Shaping a nanobody against a Uma2 family endonuclease

The chemical problem at this site is that it mixes several kinds of surface. The target, a Uma2 family endonuclease from Gammaproteobacteria, presents a short helical run of alanines surrounded by loops bearing arginines, aspartates and threonines. A binder has to cover the nonpolar patch without leaving the nearby charges and hydroxyls short of partners. All structures and binding effects described here come from a prediction model, with no laboratory measurement behind them.

Target sequence: MRKVVPMVVGHCRVKEGAFAMIGVLGLASSKTSLVKKPQRRRLTVDDFAKMCEVGILSADDRVELIDGELVEMPPMGPPHAGIVNHVAKILILRLRDNADVRVQSSVLLSRYTQPEPDLAVVRPDLDHYLQRHPDPRDILIAIEVADSSLTYDRDEKMPRYAAAGVPEAWLVNVRARTITVYTEATTTGYRASRTLKWTQELVATAVDDLRLTFEEILPSAYFP

Starting nanobody: EVQLQASGGGLVRPGGSLRLSCAASGFTFYDYYMMWVRQAPGKGLEWVSAISFYGGATSYADSVKGRFTISRDNAKNTLYLQMNSLKPEDTAVYYCAKDDIGPESVDADYWGQGTQVTVSS

This is the structural model for those sequences.
């Protein structure tokens, strides 16, 4: 795989150097490299599943696959778990049969990326996702509750949700007491975001008739 | 073997429309971001547009935004570019490419054979 360091222009990077390094030839590339340097091999979701099957990774490991690399997550504390469970309850009760709510369960974004969002609102499945993880066609809202993981959630996970075509994502920042809603997915990230004030409601765009208050998501009892 | 074959180019008047197609084979089409790039006479390659695995996310270069629409049909292993309001500046050879790296990669394997678009009075 050829890697080019580009000049970035507009919504997507335009590789000025790519014109000099990548030949565009006939229907089949006649110029695929014959000799390769040692390169890091990206793990696939099938590799990841096999590691779990054979016991290299266990159910107790908090690991995600992101762009072919295993990412180990830090332990969760009570504020994080409390908020995740509280929001899950609200979403389940309000959505009923219109959508499913997944709690800390894997979703499939691509061949190389299978994260574990804190919550995901997904389309109902006739087989209850017993045979597959939800994929980008299923995922309506991805939700991350960030306590110690803000940089990772904002800078690694949100762009990958957008690039996969997940229409809406929420970033709940426990420490800053902010809620940011991302919409308008593009291949380079979400084009729109807004951060809720404590007096505002979150009104989902990817799901009809779904509203939560700021207090319902980040109760003031957690932050005296 | 990976094959990407662009077609549908031609000669068109300014303000006209064309629809490009790219037939893909030799790989699992929906596993890849797909994109269009173009090369104008005497110029380097210019990225035009990209589309995610199932079409839920798209991106366009500023020079074509609002005039071009990228789409894909995963059942037919085909990528499309609808080009409206064509300008002489759109004259180029258009290529399609696949990319299996997420939003931070614009490297593409396999450009395939291009299709000539000429916008001229």
């Amino acid at each position: 795989m050829r890697k080019v360091v580009p000049m970035v222009v507009g919504h997507c990077r335009v590789k000025e150097g790519a014109f000099a390094m990548i030949g565009v030839l006939g229907l089949a590339s006649s110029k695929t490299s014959l000799v390769k340097k040692p390169q890091r091999r990206r793990l696939t979701v099938d590799d990841f599943a096999k590691m779990c099957e054979v016991g290299i990774l266990s159910a107790d490991d908090r690991v995600e696959l992101i762009d072919g690399e295993l990412v180990e997550m830090p332990p969760m504390g009570p504020p994080h778990a409390g908020i995740v469970n509280h929001v899950a309850k609200i979403l389940i009760l309000r959505l009923r049969d219109n959508a499913d709510v997944r709690v800390q369960s894997s979703v499939l974004l691509s061949r190389y990326t299978q994260p574990e969002p804190d919550l995901a609102v997904v389309r109902p499945d006739l087989d209850h996702y017993l045979q597959r993880h939800p994929d980008p066609r299923d995922i309506l809202i991805a939700i991350e509750v960030a306590d110690s993981s803000l940089t990772y959630d904002r800078d690694e996970k949100m762009p990958r949700y957008a690039a996969a075509g997940v229409p809406e994502a929420w970033l709940v920042n426990v420490r800053a007491r902010t809620i940011t809603v991302y919409t308008e997915a593009t291949t380079t990230g979400y084009r729109a975001s807004r951060t809720l004030k404590w007096t505002q409601e979150l009104v989902a765009t990817a799901v009809d008739d779904l509203r939560l208050t700021f207090e319902e998501i980040l109760p003031s009892a957690y932050f005296p | 073997e990976v094959q990407l074959q662009a077609s549908g180019g031609g000669l068109v008047r300014p303000g006209g429309s064309l629809r490009l197609s790219c037939a893909a084979s030799g790989f699992t089409f929906y596993d890849y971001y797909m994109m269009w790039v173009r090369q104008a006479p005497g110029k380097g390659l210019e990225w035009v547009s990209a589309i995610s695995f199932y079409g839920g996310a798209t991106s366009y270069a500023d020079s074509v935004k609002g005039r071009f629409t990228i789409s894909r049909d995963n059942a037919k292993n085909t990528l499309y570019l609808q080009m409206n309001s064509l300008k002489p500046e759109d004259t180029a050879v258009y290529y399609c490419a696949k990319d299996d790296i997420g939003p931070e990669s614009v490297d593409a394997d396999y450009w395939g054979q291009g299709t000539q678009v000429t916008v001229s009075s």

Numbering is sequential along each chain and follows no antibody scheme. At the start, the binder's CDR1 reaches target Arg111 and Ala163, CDR2 spreads from target Ser110 across Pro136 to Thr187, and CDR3 forms a salt bridge with target Arg42. Each trial mutates the best design so far, the incumbent, and is compared with it.

Trial 1 is Gly102Pro in CDR3, where the glycine has no lasting contact with the target. The predicted change in binding is a large increase, and this variant becomes the incumbent. The binder shifts, and the proline rests against target Ala163. Its ring probably helps both by covering that methyl group and by stiffening the loop.

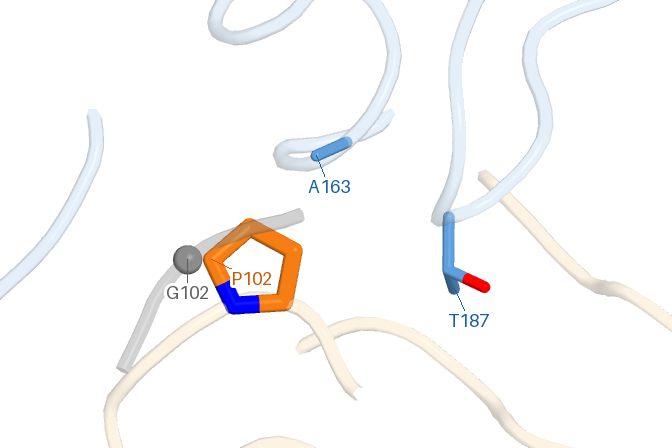
Gly102Pro beside target Ala163 and Thr187, with the old side chain in gray, the new one in orange and target residues in blue. These views use one predicted model apiece and draw its polar contacts as dashes; only those that persist from model to model count as bonds in the text.

Trial 2, Tyr54Asn, replaces a CDR2 ring that lies against target Pro136 and Arg137. The expected effect on affinity is strongly detrimental. In a shifted pose, the asparagine hydrogen bonds to the backbone of target Pro136 and Gly165, while binder Tyr30 and Trp111 find new contacts. These apparently cannot replace a broad aromatic face laid over proline and arginine.

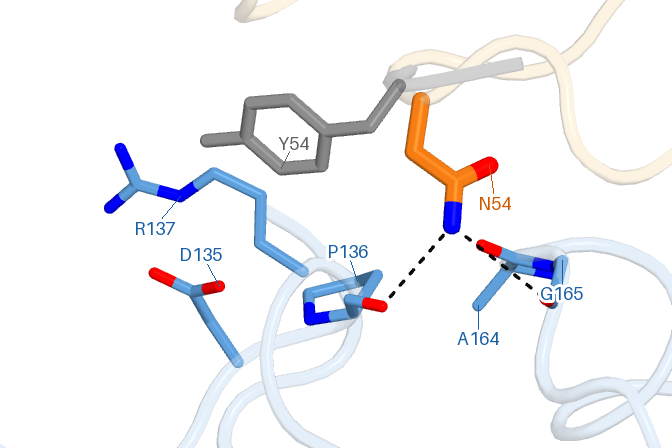
Tyr54Asn with target Pro136, Arg137 and Gly165.

Trial 3 combines Tyr54Asp, Thr58Leu, Ser59Val and Asp100Arg. In the incumbent, Tyr54 covers target Pro136 and Arg137, Thr58 skims the target's Thr187 loop, Ser59 hydrogen bonds to Thr187, and Asp100 pairs with target Arg42 beside Tyr112. The variant shows much poorer predicted binding. The model cannot place it reliably. An arginine facing Arg42 is a plausible liability, but the four mutations cannot be separated.

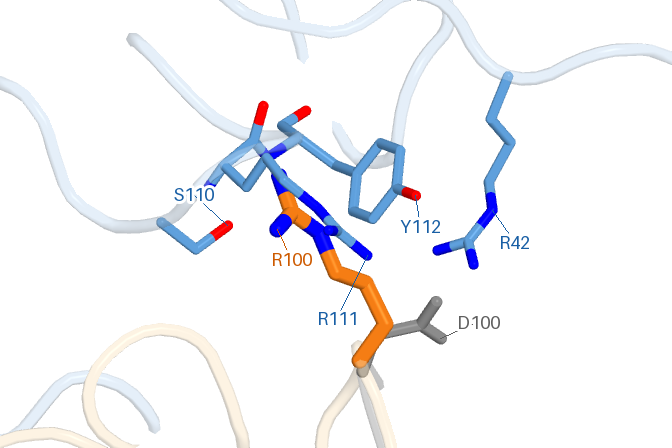
Asp100Arg laid onto the incumbent's pose, near target Arg42 and Tyr112.

Trial 4 is Thr58Ser, at a CDR2 position that only grazes target Ala185, Thr186 and Thr187. Per the model, it probably leaves recognition of the target intact, and the incumbent keeps its threonine. The pose moves, but serine grazes the same residues, suggesting that the threonine methyl contributes little.

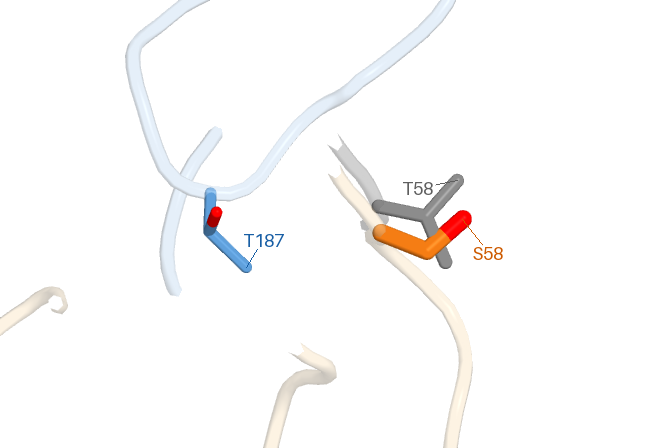
Thr58Ser next to target Thr187.

Trial 5, Gly56Ala, adds a methyl where CDR2 brushes target Gly165 and Ala185. The predicted outcome is a loss of affinity. The alanine settles against Gly165 and the binder moves. That small contact may not repay the loss of glycine's backbone freedom, though the contacts alone do not explain the result.

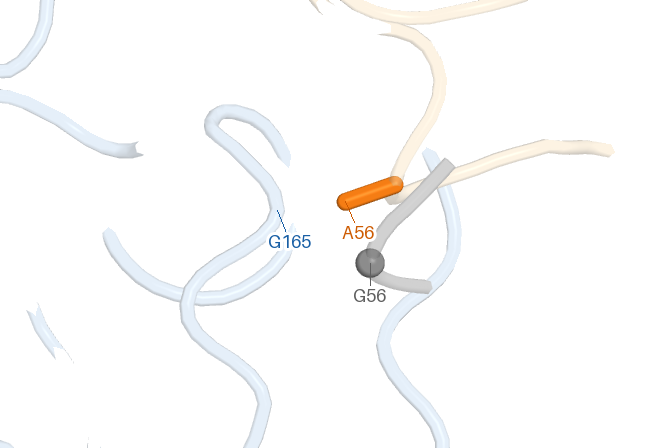
Gly56Ala next to target Gly165.

Trial 6 brings together Tyr32Val, Tyr54Lys, Thr58Ser and Ser59Val. The incumbent's Tyr32 lightly touches target Arg111, Tyr54 lies on target Pro136 and Arg137, and Thr58 and Ser59 face target Thr187. The computed change in binding is a large decrease. No dependable pose emerges. Since Thr58Ser is neutral alone, suspicion falls on the other three mutations, which remove two rings and a hydrogen-bonding serine.

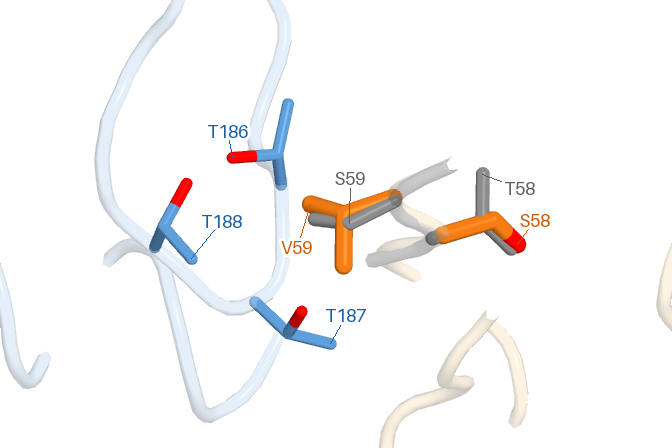
Ser59Val and Thr58Ser laid onto the incumbent's pose, by target Thr186, Thr187 and Thr188.

Trial 7, Phe53Trp, enlarges a CDR2 ring that sits against target Ser110 and Ala164. The modelled effect on affinity is strongly detrimental. Tryptophan contacts target Leu109, Ser110 and Pro136, but no longer Ala164. The bigger ring may fit only by pushing the binder into a less favorable position.

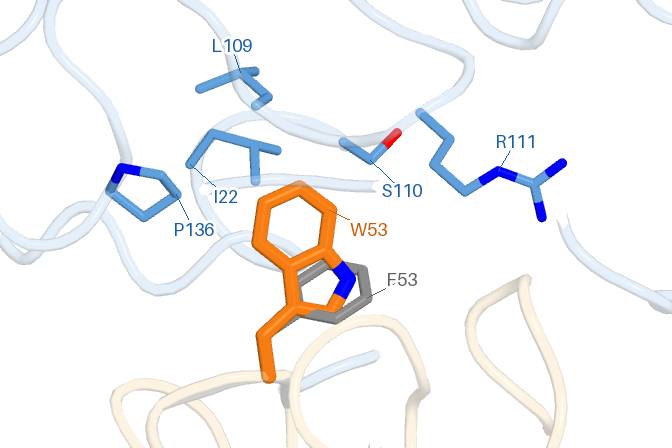
Phe53Trp near target Leu109, Ser110 and Pro136, with the old binder laid onto the new pose.

Trial 8 is Asp31Ser in CDR1, where the aspartate just reaches target Arg111. This variant is predicted to bind much more poorly. The pose shifts and serine lies against Arg111, but it brings no charge. The likely cost is electrostatic attraction, which acts even without close contact.

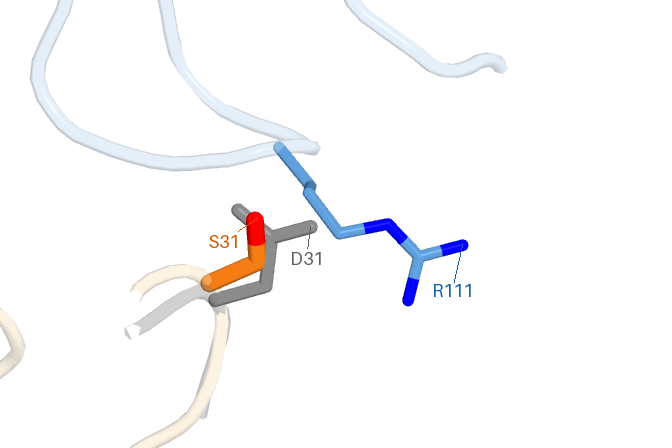
Asp31Ser beside target Arg111.

Trial 9, Ile51Leu, changes a CDR2 residue in marginal contact with target Thr187. According to the model, it probably impairs recognition of the target. Leucine makes the same marginal contact in a shifted pose, so the interface offers no clear explanation. Isoleucine's branching may help support the loop.

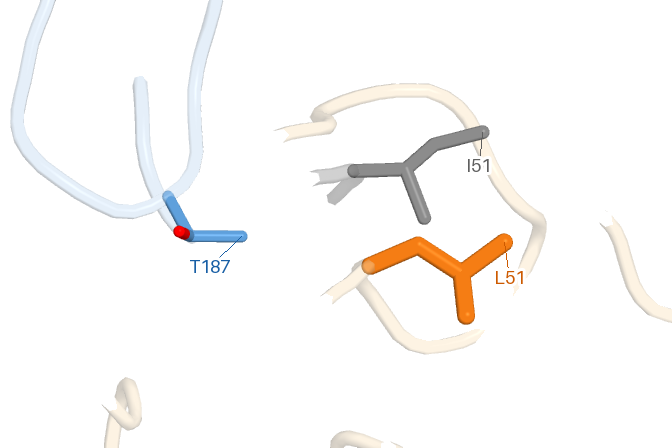
Ile51Leu near target Thr187.

Trial 10 alters CDR2 with Ile51Thr, Gly56Gln, Thr58Ser and Ser59His. The first three original residues only skim the target around Gly165 and the Thr187 loop, whereas Ser59 hydrogen bonds to both the side chain and backbone of Thr187. The predicted outcome is a large loss of affinity. The variant's placement is uncertain. Histidine may be too bulky for the serine's role, although substitutions at positions 51 and 56 have also cost something on their own.

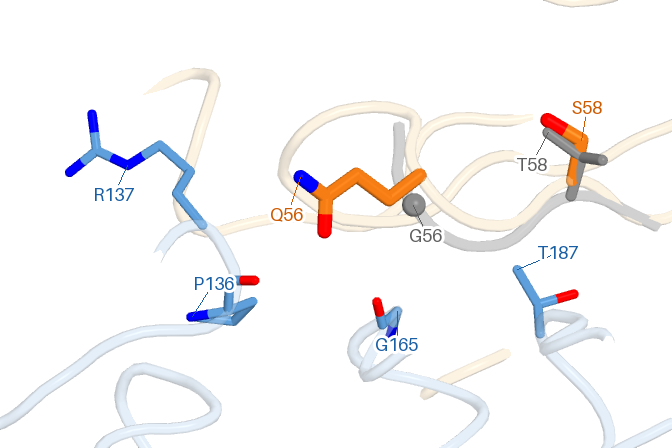
Gly56Gln and Thr58Ser laid onto the incumbent's pose, with target Pro136, Arg137, Gly165 and Thr187.

Trial 11 makes Ser52Gly, Ala57Asn, Thr58Phe and Ser59Arg. Binder Ser52 lightly meets target Ala163 to Gly165 and Thr187, while Ala57, Thr58 and Ser59 run along target Ala185 to Thr187. Predicted binding decreases sharply. There is no trustworthy pose to inspect, but three larger side chains in a row could well crowd the target loop.

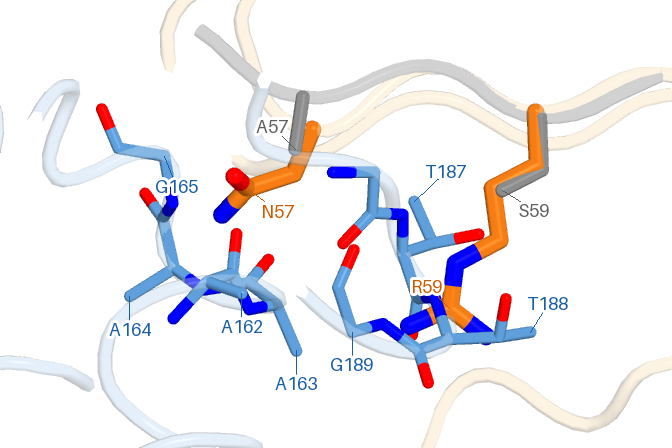
Ala57Asn and Ser59Arg laid onto the incumbent's pose, with target Ala162 to Gly165 and Thr186 to Gly189.

Trial 12 is Tyr33Asp. This CDR1 tyrosine hydrogen bonds to the backbone of target Ala163 and leans on both Ala163 and Thr187. The expected effect on affinity is severely detrimental. The model finds no convincing arrangement. Aspartate is probably too short to keep the hydrogen bond, and it would put a charge against a largely nonpolar patch.

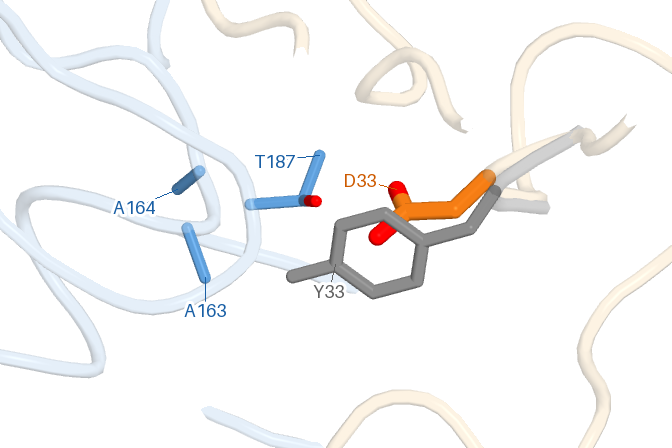
Tyr33Asp laid onto the incumbent's pose, near target Ala163, Ala164 and Thr187.

Trial 13, Phe53Ser, puts a small polar residue in place of the ring that meets target Ser110 and Ala164. The variant shows far poorer binding in the model. Serine holds no stable contact, and the binder shifts, bringing its Ile101 against target Arg42. Taken with the tryptophan result, this suggests that position 53 prefers a nonpolar side chain of moderate size.

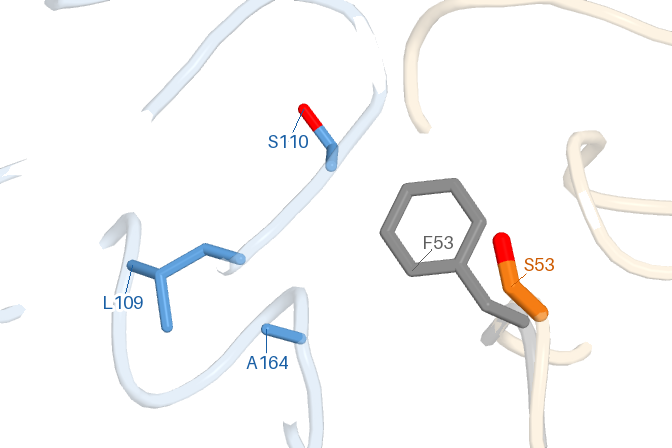
Phe53Ser with target Leu109, Ser110 and Ala164.

Trial 14 combines Phe53Trp, Gly55Ile, Asp99Thr and Ser105Gly. Of the original residues, only Phe53 consistently touches the target, at Ser110 and Ala164. Per the model, the set probably impairs recognition greatly. Its pose is unresolved. Phe53Trp does comparable damage alone and could be enough to account for this, so little can be said about the other three.

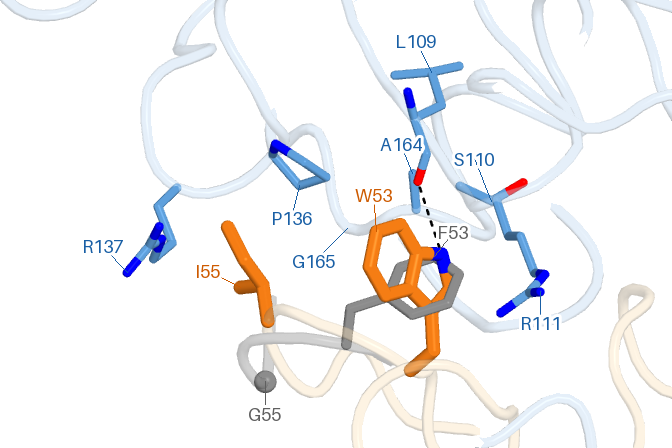
Phe53Trp and Gly55Ile near target Leu109, Ser110, Pro136 and Arg137.

Trial 15, Pro102Ser, replaces the CDR3 proline resting on target Ala163. The prediction is a loss of affinity. Serine makes no persistent contact, and although binder Pro103 now meets target Thr187, binder Tyr33 loses its hydrogen bond to the Ala163 backbone. Proline thus outperforms both glycine and serine, perhaps partly by holding a pose that suits CDR1.

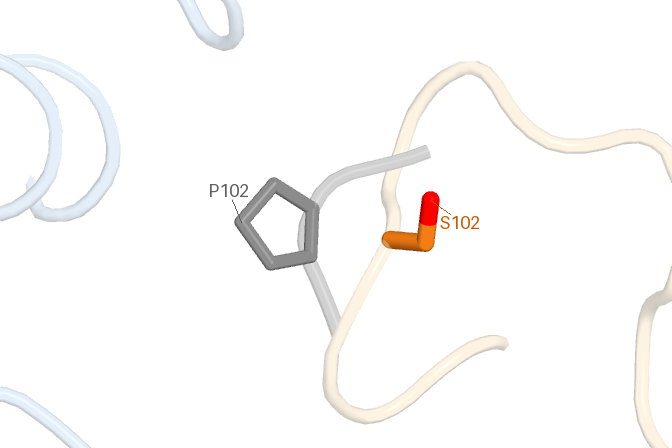
Pro102Ser with the old binder laid onto the new pose and no target residue near enough to draw.

Trial 16 combines Phe53Val, Gly56Leu, Asp99Asn and Asp100Glu. Beforehand, Phe53 lies against target Ser110 and Ala164, Gly56 brushes Gly165 and Ala185, Asp99 has no regular partner on the target, and Asp100 engages Arg42 and Tyr112. The predicted change in binding is a large increase, and all four mutations pass into the new incumbent.

In the shifted pose, Leu56 spans target Pro136, Arg137 and Gly165. Glu100 keeps the salt bridge to target Arg42, lies along that side chain and hydrogen bonds to target Tyr112. Val53 only grazes target Leu109 and Ser110, and Asn99 still has no partner. Elsewhere, binder Asp31 forms a salt bridge with target Arg111, Tyr54 extends to target Asp135, and Thr58 bonds backbone to backbone with target Thr187, while Ala57 leaves target Ala185. Leucine may reach enough surface to repay replacing glycine where alanine does not, and glutamate's extra length may improve its fit, but no single mutation can take the credit.

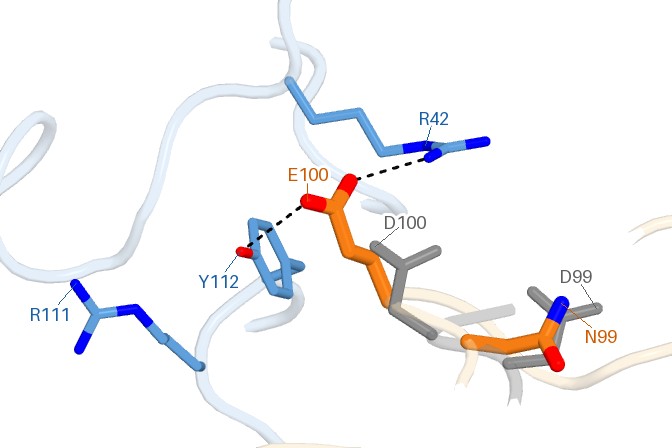
Asp100Glu and Asp99Asn with target Arg42, Arg111 and Tyr112.

The best design overall carries Phe53Val, Gly56Leu, Asp99Asn, Asp100Glu and Gly102Pro. It is predicted to bind far better than the starting nanobody, and its interface is modelled with confidence.

Final sequence: EVQLQASGGGLVRPGGSLRLSCAASGFTFYDYYMMWVRQAPGKGLEWVSAISVYGLATSYADSVKGRFTISRDNAKNTLYLQMNSLKPEDTAVYYCAKNEIPPESVDADYWGQGTQVTVSS

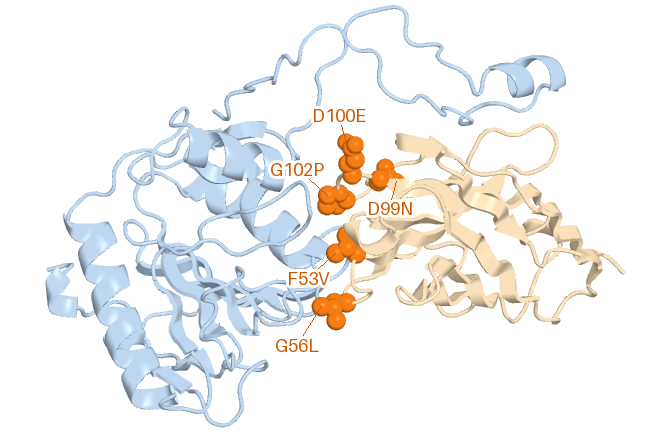
The final complex, with the target in pale blue, the binder in pale orange and side chains that differ from the start as orange spheres.

The predictions favor a binder that covers this target's nonpolar surface and meets its flanking arginines with acids. Binder Tyr33 and Pro102 cover target Ala163, with Ser52 against Ala164, while aromatic Tyr54 and aliphatic Leu56 cover target Pro136 and Arg137. Binder Asp31 pairs with target Arg111, and Glu100 and Asp109 pair with target Arg42, with Ile101 alongside. Along target Thr186 to Thr188, the favored binder residues are small: alanine at 57, threonine or serine at 58, and a hydrogen-bonding serine at 59, though positions 57 and 59 are only varied in combination.

The predictions argue against short polar replacements for the tyrosines at 33 and 54, removing the charge at 31, giving up the proline at 102 and swapping Ile51 for leucine. Position 53 accommodates phenylalanine, or valine with its companion mutations, but neither tryptophan nor serine. A new contact is not sufficient reason to keep a mutation here, since several variants gain one and still lose predicted affinity.